Student: The target is a DUF982 domain-containing protein from Mesorhizobium.

Target sequence: MTDRKSFDSPVKLQVGGDKTLRTVKSVEGACEVLIDWPHARRGPFYQSAREVVEAAIAGTATPQQAREAFAALAAHAGVIVDE

Starting antibody Fv: VH: EVQLVQSGPELKKPGASVKVSCKASGYTFTTGIINWVRQAPGQGLEWMGWILVRLSTTTYADDFKGRFVFSLDTSVSTAYLQISSLKAEDTAVYYCERMGSSDNWGQGTLVTVSS VL: DIQVTQSPSSLSASVGDRVTITCITSTDVGGLFNWYQQKPGKVPKLLISGATRLRPGVPSRFSGSGSGTDFTLTISSLQPEDVATYYCLQLGGYLFTFGQGTKVEIK

Structure prediction before any mutation:
């Protein structure tokens, strides 16, 4: 079984035009959301999230570090769902 | 608890240089962006630019290209703002801000430039 | 560069009044937009992120609305402790831009 590098707690967000609820529990899950992130909104928070998530996949950052960077992106994009 | 602690106030003459420090604690320093924000006395907030800590990648607002340099020392979790060839109009409070899962501001550093 | 126009530059209102502050960006920034409060002598504080998301610990009388280019901060019932200067920030590009600020005072 592939190790998904689990988050200590999930990041919940509403993405897409229909605001579908996504519950992201792992580094790989965060990577999936980042692949579909709108190109027009790929500013410094996106770049930070992408770099830390990629580092976590490579084993040079922890899953919790990736969670922090990803949650920051979702929070500032206004798509994060509380707790 | 996330904290950003900045260096103390500076009094400088025109033409000098200053280096403001911003020491971070309570989070993994390499997981975020540090913004620098200027506020001249009685004036509004000016965004100066950001540094992406993990890669040391910088972006500067147009008015801050040249004399203003952001840097890091990750071994001590510290961001720096250096201002060279100081002018009287550089007199301001300079803030560092961490934009992460929470929003955290340093206390500000007053830089005063006068003869 | 994305320009931000914030209005009004100042206002004076009575306790209990509804206060509205507006920011308009030159380019569509979607929901990449924040509101900050700076009380006299204090550091700025993030009130609203993502245009509409109230930050933890911020009173529910504060709300944000808008998407794209037109954004509004509303205080539904102004309180004495809300005396501050309010700033918006667009985060839509590589360069961020603050509005010029709105100073809110009590009559």
């Amino acid at each position: 079984m592939t190790d998904r590098k689990s988050f200590d707690s999930p990041v919940k967000l509403q993405v897409g035009g229909d605001k579908t609820l996504r519950t992201v529990k792992s580094v790989e899950g965060a990577c999936e959301v980042l692949i579909d992130w709108p190109h027009a909104r790929r500013g410094p928070f996106y770049q930070s999230a992408r770099e830390v998530v990629e580092a976590a996949i490579a084993g040079t950052a922890t899953p919790q570090q990736a969670r922090e960077a990803f949650a920051a992106l979702a929070a500032h994009a206004g798509v994060i769902v509380d707790e | 608890e996330v904290q950003l602690v900045q260096s103390g106030p500076e009094l400088k003459k025109p033409g000098a240089s200053v280096k403001v420090s911003c020491k971070a604690s309570g989070y993994t320093f390499t997981t975020g962006i540090i913004n620098w924000v200027r506020q001249a006395p009685g004036q509004g907030l000016e965004w100066m630019g950001w540094i992406l800590v993990r890669l040391s990648t910088t972006t500067y607002a147009d008015d801050f290209k040249g004399r203003f340099v952001f840097s890091l020392d990750t071994s001590v979790s510290t961001a720096y703002l250096q201002i060279s060839s100081l002018k009287a109009e550089d007199t301001a409070v300079y803030y560092c801000e961490r934009m992460g899962s929470s929003d955290n501001w340093g206390q500000g550093t007053l830089v005063t430039v006068s003869s | 560069d994305i320009q931000v126009t914030q209005s009004p530059s100042s206002l004076s209102a009575s306790v209990g009044d509804r206060v509205t502050i507006t920011c308009i960006t030159s380019t569509d920034v979607g929901g990449l937009f924040n509101w900050y409060q700076q009380k006299p002598g204090k550091v700025p504080k993030l009130l609203i992120s993502g245009a509409t998301r109230l930050r933890p610990g911020v009173p529910s009388r504060f709300s944000g609305s808008g998407s794209g280019t037109d954004f509004t901060l509303t205080i539904s019932s102004l309180q004495p402790e809300d005396v501050a200067t309010y700033y918006c920030l667009q985060l839509g590009g590589y360069l961020f831009t603050f509005g010029q600020g709105t100073k809110v005072e009590i009559k």

Tutor: All the structures and outcomes we discuss are computed predictions, with no measurements behind them.

Student: Numbering sequentially along each chain, heavy (H:) and light (L:), H:Met99 in CDR-H3 rests against target Phe45. Is binding better after H:Met99Trp, or not?

Tutor: Not. It's predicted to be far worse than the starting design. The tryptophan has no reliable placement, so I can only infer that its rigid double ring is too bulky for the space methionine fills.

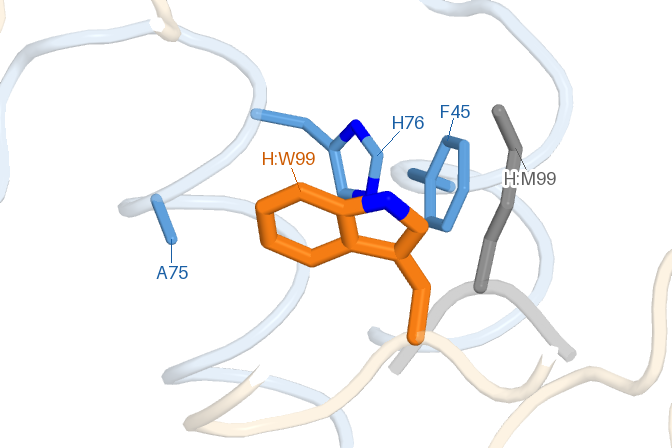
H:Met99Trp with target Phe45, Ala75 and His76; close-ups show the old side chain gray, the new one orange and target residues blue. The close-ups each come from a single predicted structure, whose polar contacts are dashed; the text follows the consensus of the predictions, so the two can differ.

Student: L:Leu91 in CDR-L3 just grazes target His76. How does L:Leu91Trp affect affinity?

Tutor: Predicted affinity decreases sharply. The new contacts are uncertain, but a light touch need not mean spare room, and tryptophan may crowd the interface. Leucine stays.

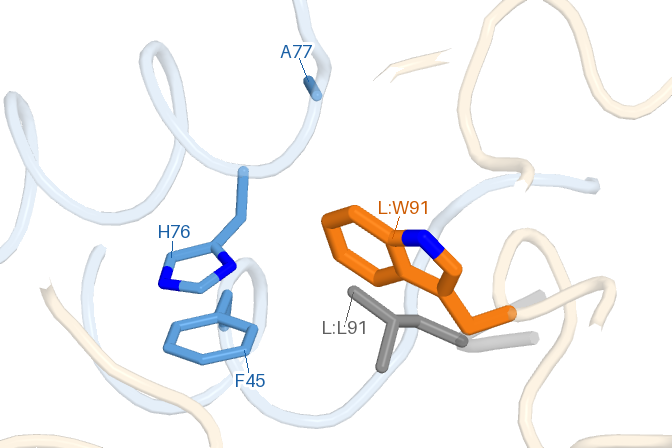
L:Leu91Trp with target Phe45, His76 and Ala77.

Student: H:Gly100 in CDR-H3 brushes target Glu68, Ala72 and His76. Is H:Gly100Pro likely to make the binder stickier?

Tutor: No, it's predicted to be less sticky. No dependable bound arrangement emerges. Proline restricts the backbone and removes its amide hydrogen, so it may prevent a loop shape that glycine allows.

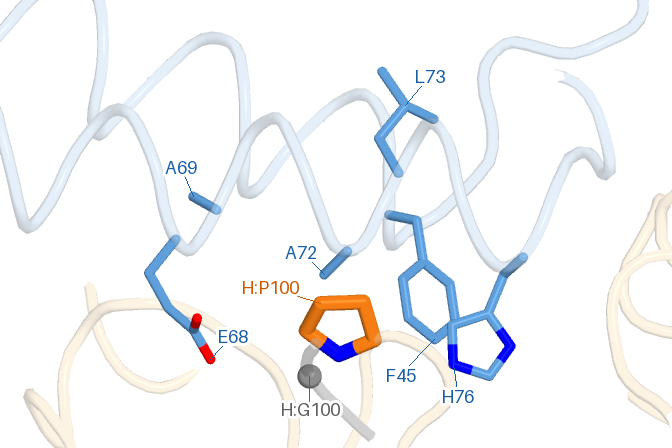
H:Gly100Pro laid onto the earlier design's pose, with target Phe45, Glu68, Ala69, Ala72, Leu73 and His76.

Student: Back to the methionine against target Phe45. Tighter or looser binding after H:Met99Ile?

Tutor: Looser, by prediction, and the isoleucine's position is unclear. It is hydrophobic and close to methionine in size, which suggests that shape matters too. Its branch next to the backbone may fit poorly here.

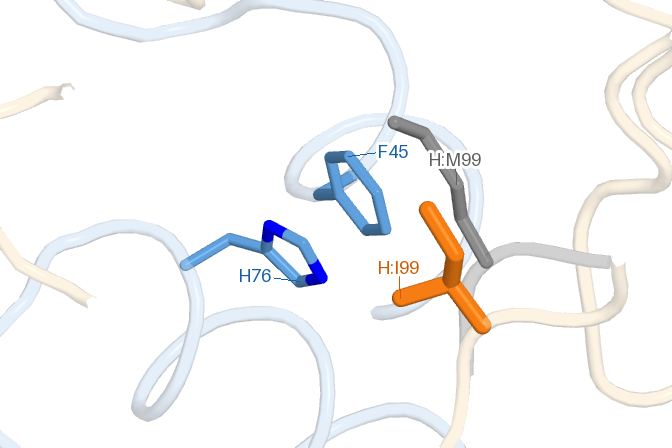
H:Met99Ile with target Phe45 and His76.

Student: L:Asp28 in CDR-L1 only just reaches target Arg41. Should I expect L:Asp28Glu to boost binding?

Tutor: No, expect no change. The glutamate makes no lasting target contact, though L:Leu91 now meets target Phe45. Putting the same charge on a longer side chain seems to offer little, and the starting design remains the best so far.

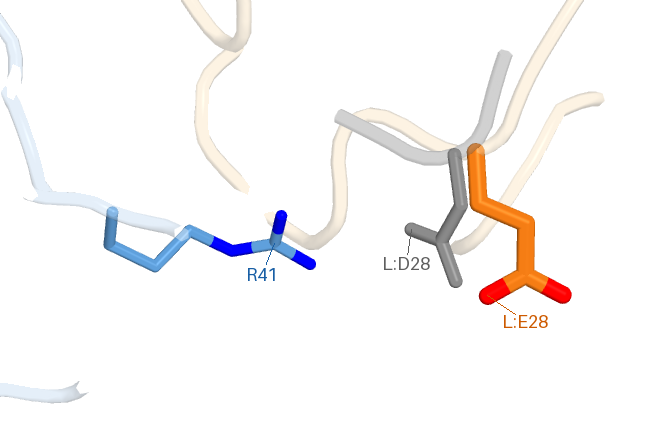
L:Asp28Glu with target Arg41.

Student: H:Ser101 in CDR-H3 hydrogen-bonds to target Glu68. Would you classify binding after H:Ser101Arg as increased, decreased or unchanged?

Tutor: Essentially unchanged in the prediction. The arginine lies against target Glu68 and forms a salt bridge with it, but also comes near the positive target Arg67. Repulsion may offset the attraction, so an inviting acidic residue has to be judged along with its neighbors. Serine stays.

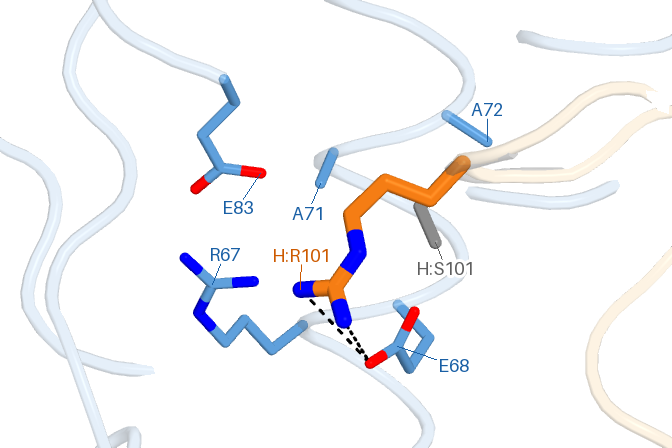
H:Ser101Arg with target Arg67, Glu68, Ala71, Ala72 and Glu83.

Student: H:Met99 is still in place against target Phe45. Is binding better after H:Met99Leu, or not?

Tutor: Not better; it's predicted to be about the same, so methionine is kept. Leucine preserves the contact with target Phe45. It branches farther from the backbone than isoleucine and is smaller than tryptophan, so the site seems to accept a medium hydrophobic side chain that is slim at its base.

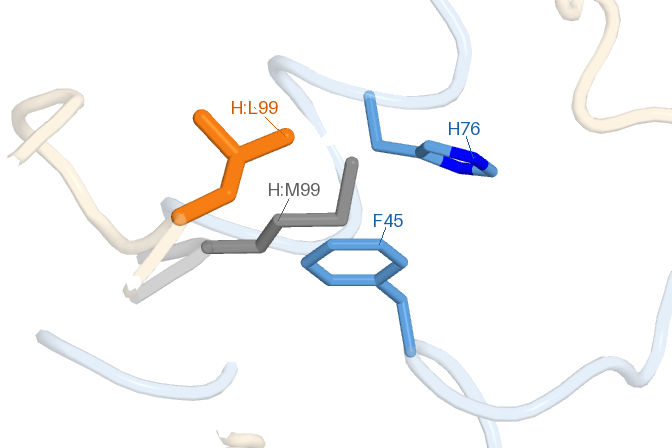
H:Met99Leu with target Phe45 and His76.

Student: H:Ile33 in CDR-H1 sits against Pro44, Phe45 and Ser48 on a target helix. What does H:Ile33Leu do to affinity?

Tutor: Predicted affinity increases, making this mutant the best design so far. The leucine itself keeps only the contact with target Pro44, but H:Ser101 now meets target Ala71 and L:Leu91 meets target Phe45. Moving the branch may let the surrounding loops settle more comfortably. The mutation is carried forward.

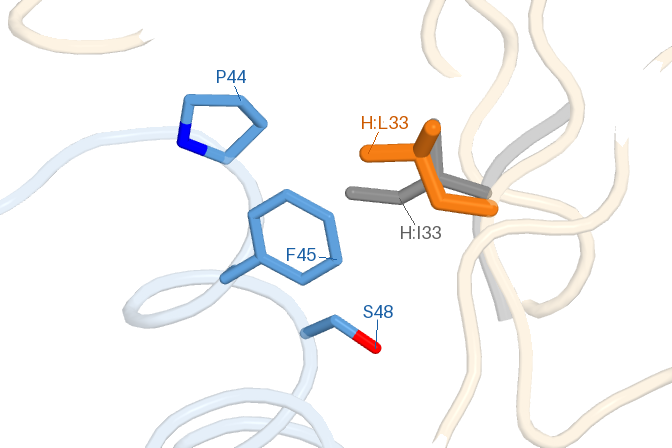
H:Ile33Leu with target Pro44, Phe45 and Ser48.

Student: H:Arg54 in CDR-H2 hydrogen-bonds to the backbone of target Thr60. Is H:Arg54Tyr likely to make that design stickier?

Tutor: Yes, it's predicted to be far stickier. The tyrosine lies across target Val52, Ala55 and Ala61, a hydrophobic patch that plausibly suits an aromatic ring better than a charged group. Nearby, H:Thr30 takes over the contact with target Gln65 from H:Thr28 and hydrogen-bonds to it, while H:Thr31 reaches target Val52. The best design so far is now H:Ile33Leu + H:Arg54Tyr.

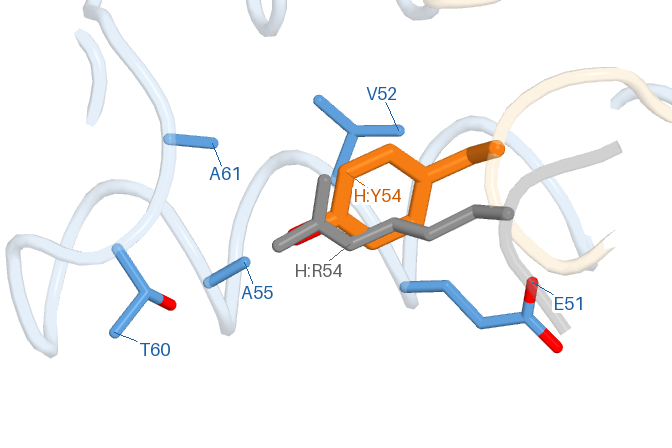
H:Arg54Tyr with target Glu51, Val52, Ala55, Thr60 and Ala61.

Student: L:Leu32 in CDR-L1 contacts target Arg41 and Ala77. Tighter or looser after L:Leu32Met?

Tutor: Neither, really, as computed. Methionine keeps target Ala77 and trades Arg41 for His76, while H:Thr30 and L:Arg53 lose their packing against target Gln65 and Gly78, respectively. This looks like a reshuffle without net benefit, and leucine stays.

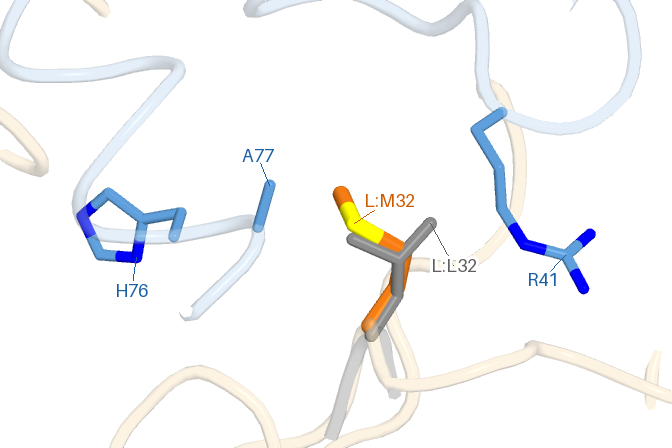
L:Leu32Met with target Arg41, His76 and Ala77.

Student: H:Gly32 in CDR-H1 has a glancing contact with target Ser48. Should I expect a boost from H:Gly32Ala?

Tutor: No, expect much the same binding. The alanine has no persistent target contact. H:Thr31 gains contact with target Glu68, and H:Leu55 and L:Tyr94 with target Gln47, but H:Thr30 loses its packing against target Gln65. These shifts apparently add up to little, and glycine is kept.

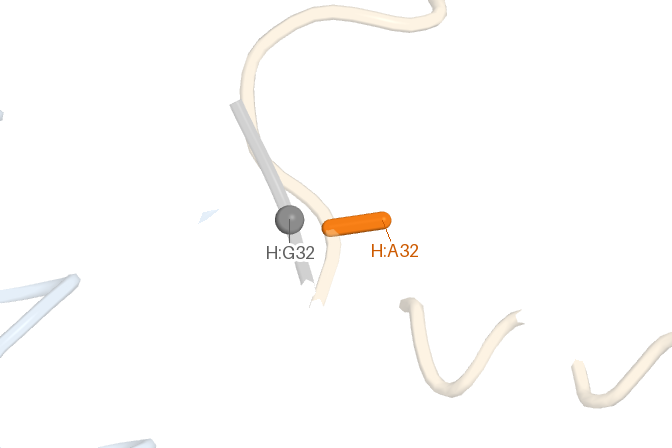
H:Gly32Ala, with no target residue near enough to be drawn.

Student: L:Tyr94 in CDR-L3 lies against target Gly43 and Pro44. Is binding increased, decreased or unchanged by L:Tyr94Leu?

Tutor: Decreased, according to the prediction. Leucine fails to hold a target contact, and H:Leu52 comes away from target Ser48, although H:Leu55 picks up target Gln47. The flat ring probably covers the spot where the target's loop enters the helix in a way the shorter leucine cannot.

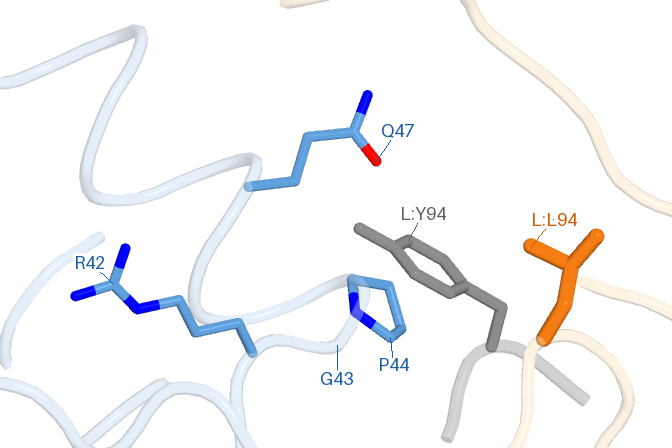
L:Tyr94Leu with target Arg42, Gly43, Pro44 and Gln47.

Student: L:Arg53 in CDR-L2 leans on target Gly78 and hydrogen-bonds to the target backbone at Gly78 and Ile80. Is binding better after L:Arg53Thr, or not?

Tutor: Not better; modelled binding is about unchanged. Threonine keeps both interactions with target Gly78 and loses the bond to Ile80. That suggests neither the extra bond nor the positive charge is essential, though arginine stays.

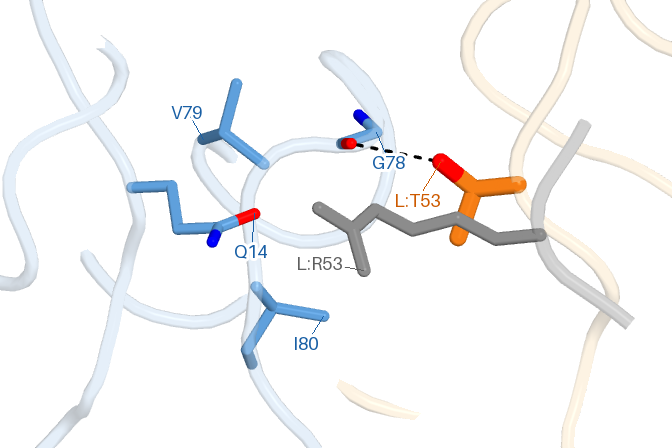
L:Arg53Thr with target Gln14, Gly78, Val79 and Ile80.

Student: H:Thr57 in CDR-H2 skims target Gln47. What is the effect of H:Thr57Phe on affinity?

Tutor: Computed affinity decreases. The phenylalanine does settle against target Gln47, and L:Tyr94 gains a hydrogen bond to that residue, but H:Leu52 loses target Ser48. The contacts don't clearly explain the decline; perhaps a large nonpolar ring is a poor match for this polar spot.

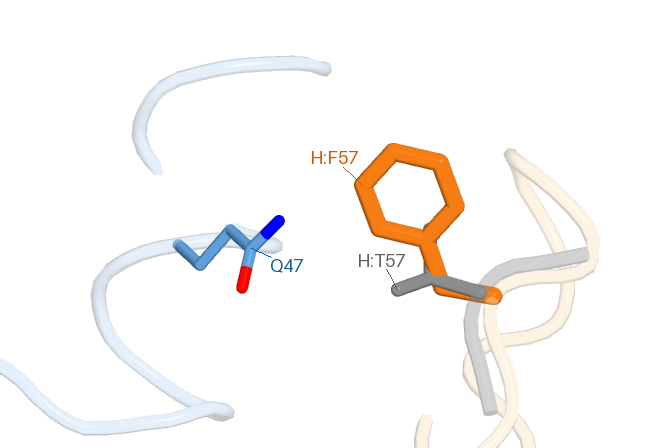
H:Thr57Phe with target Gln47.

Student: H:Tyr54 covers target Val52, Ala55 and Ala61. Is H:Tyr54Gly likely to make the binder stickier?

Tutor: No, it's predicted to be far less sticky. The binder shifts on the target, leaving the glycine in faint contact with target Glu68. H:Thr31 loses target Val52, and both H:Leu33 and H:Trp50 lose target Pro44, although L:Phe96 gains target Phe45. The tyrosine therefore looks like an anchor for the wider interface, and it is kept.

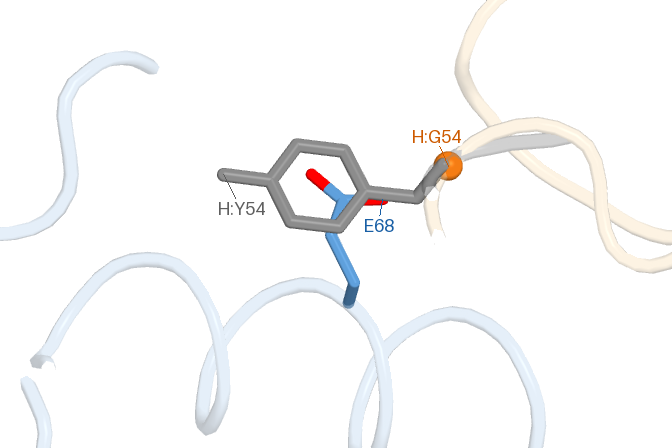
H:Tyr54Gly with target Glu68, the old binder laid onto the new pose.

Student: H:Leu52 in CDR-H2 touches target Pro44, Gln47 and Ser48. Tighter or looser after H:Leu52Thr?

Tutor: Tighter, by prediction, and the mutation is carried forward. Threonine sits against target Ser48 and Glu51 and hydrogen-bonds to the glutamate. H:Thr31 gains a hydrogen bond to target Glu68, H:Tyr54 gains one to the backbone of target Thr60, and H:Trp50 reaches target Gln47, while H:Thr30 and H:Thr31 let go of target Gln65. A small hydroxyl side chain probably suits this polar part of the helix and may let its neighbors draw closer.

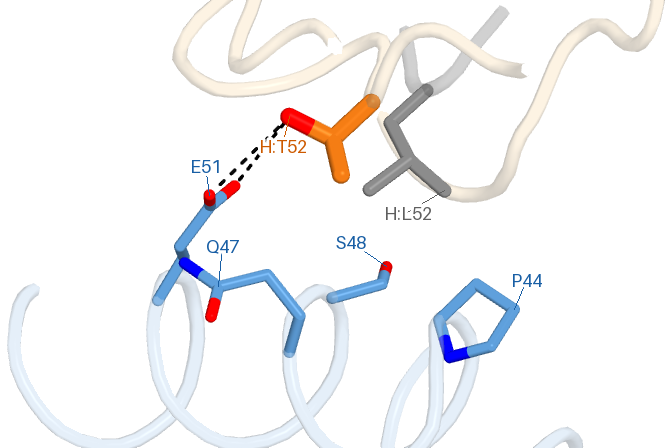
H:Leu52Thr with target Pro44, Gln47, Ser48 and Glu51.

Student: Which design is best overall?

Tutor: H:Ile33Leu + H:Leu52Thr + H:Arg54Tyr. It is predicted to bind far better than the starting design, with a confidently modelled interface.

Final sequence: VH: EVQLVQSGPELKKPGASVKVSCKASGYTFTTGLINWVRQAPGQGLEWMGWITVYLSTTTYADDFKGRFVFSLDTSVSTAYLQISSLKAEDTAVYYCERMGSSDNWGQGTLVTVSS VL: DIQVTQSPSSLSASVGDRVTITCITSTDVGGLFNWYQQKPGKVPKLLISGATRLRPGVPSRFSGSGSGTDFTLTISSLQPEDVATYYCLQLGGYLFTFGQGTKVEIK

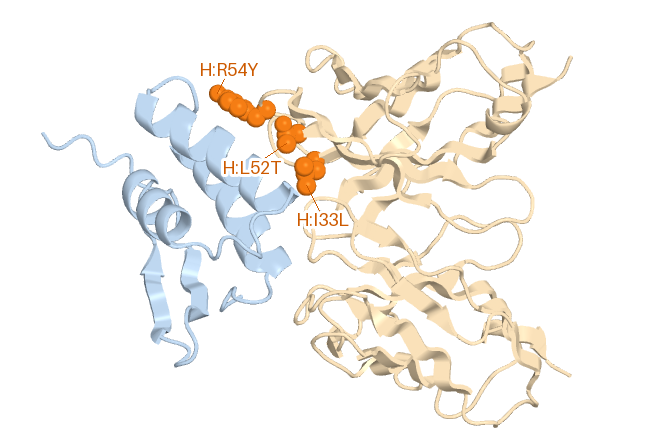
The final complex, with the target pale blue, the binder pale orange and the side chains from H:Ile33Leu + H:Leu52Thr + H:Arg54Tyr as orange spheres.

Student: So what does this target want from a binder?

Tutor: The predictions favor a tyrosine ring at H:54 over target Val52, Ala55 and Ala61, and a small hydrogen-bonding side chain, threonine, at H:52 beside target Ser48 and Glu51. Around target Pro44 and Phe45 they favor hydrophobic side chains of particular shapes: leucine at H:33, methionine or leucine at H:99, and tyrosine over leucine at L:94.

H:Trp50 and L:Phe96 also meet target Pro44, and H:Thr31 bonds to target Glu68, though no mutant tests them. L:Leu32 and L:Leu91 cover target His76. L:Asp28 forms a salt bridge with target Arg41 in the final model, but its worth there is untested.

The predictions argue against tryptophan at H:99 or L:91, isoleucine at H:99, proline at H:100, phenylalanine at H:57, and stripping the ring from H:54 or L:94. They favor matching each side chain's shape and polarity to its patch over simply adding bulk or charge.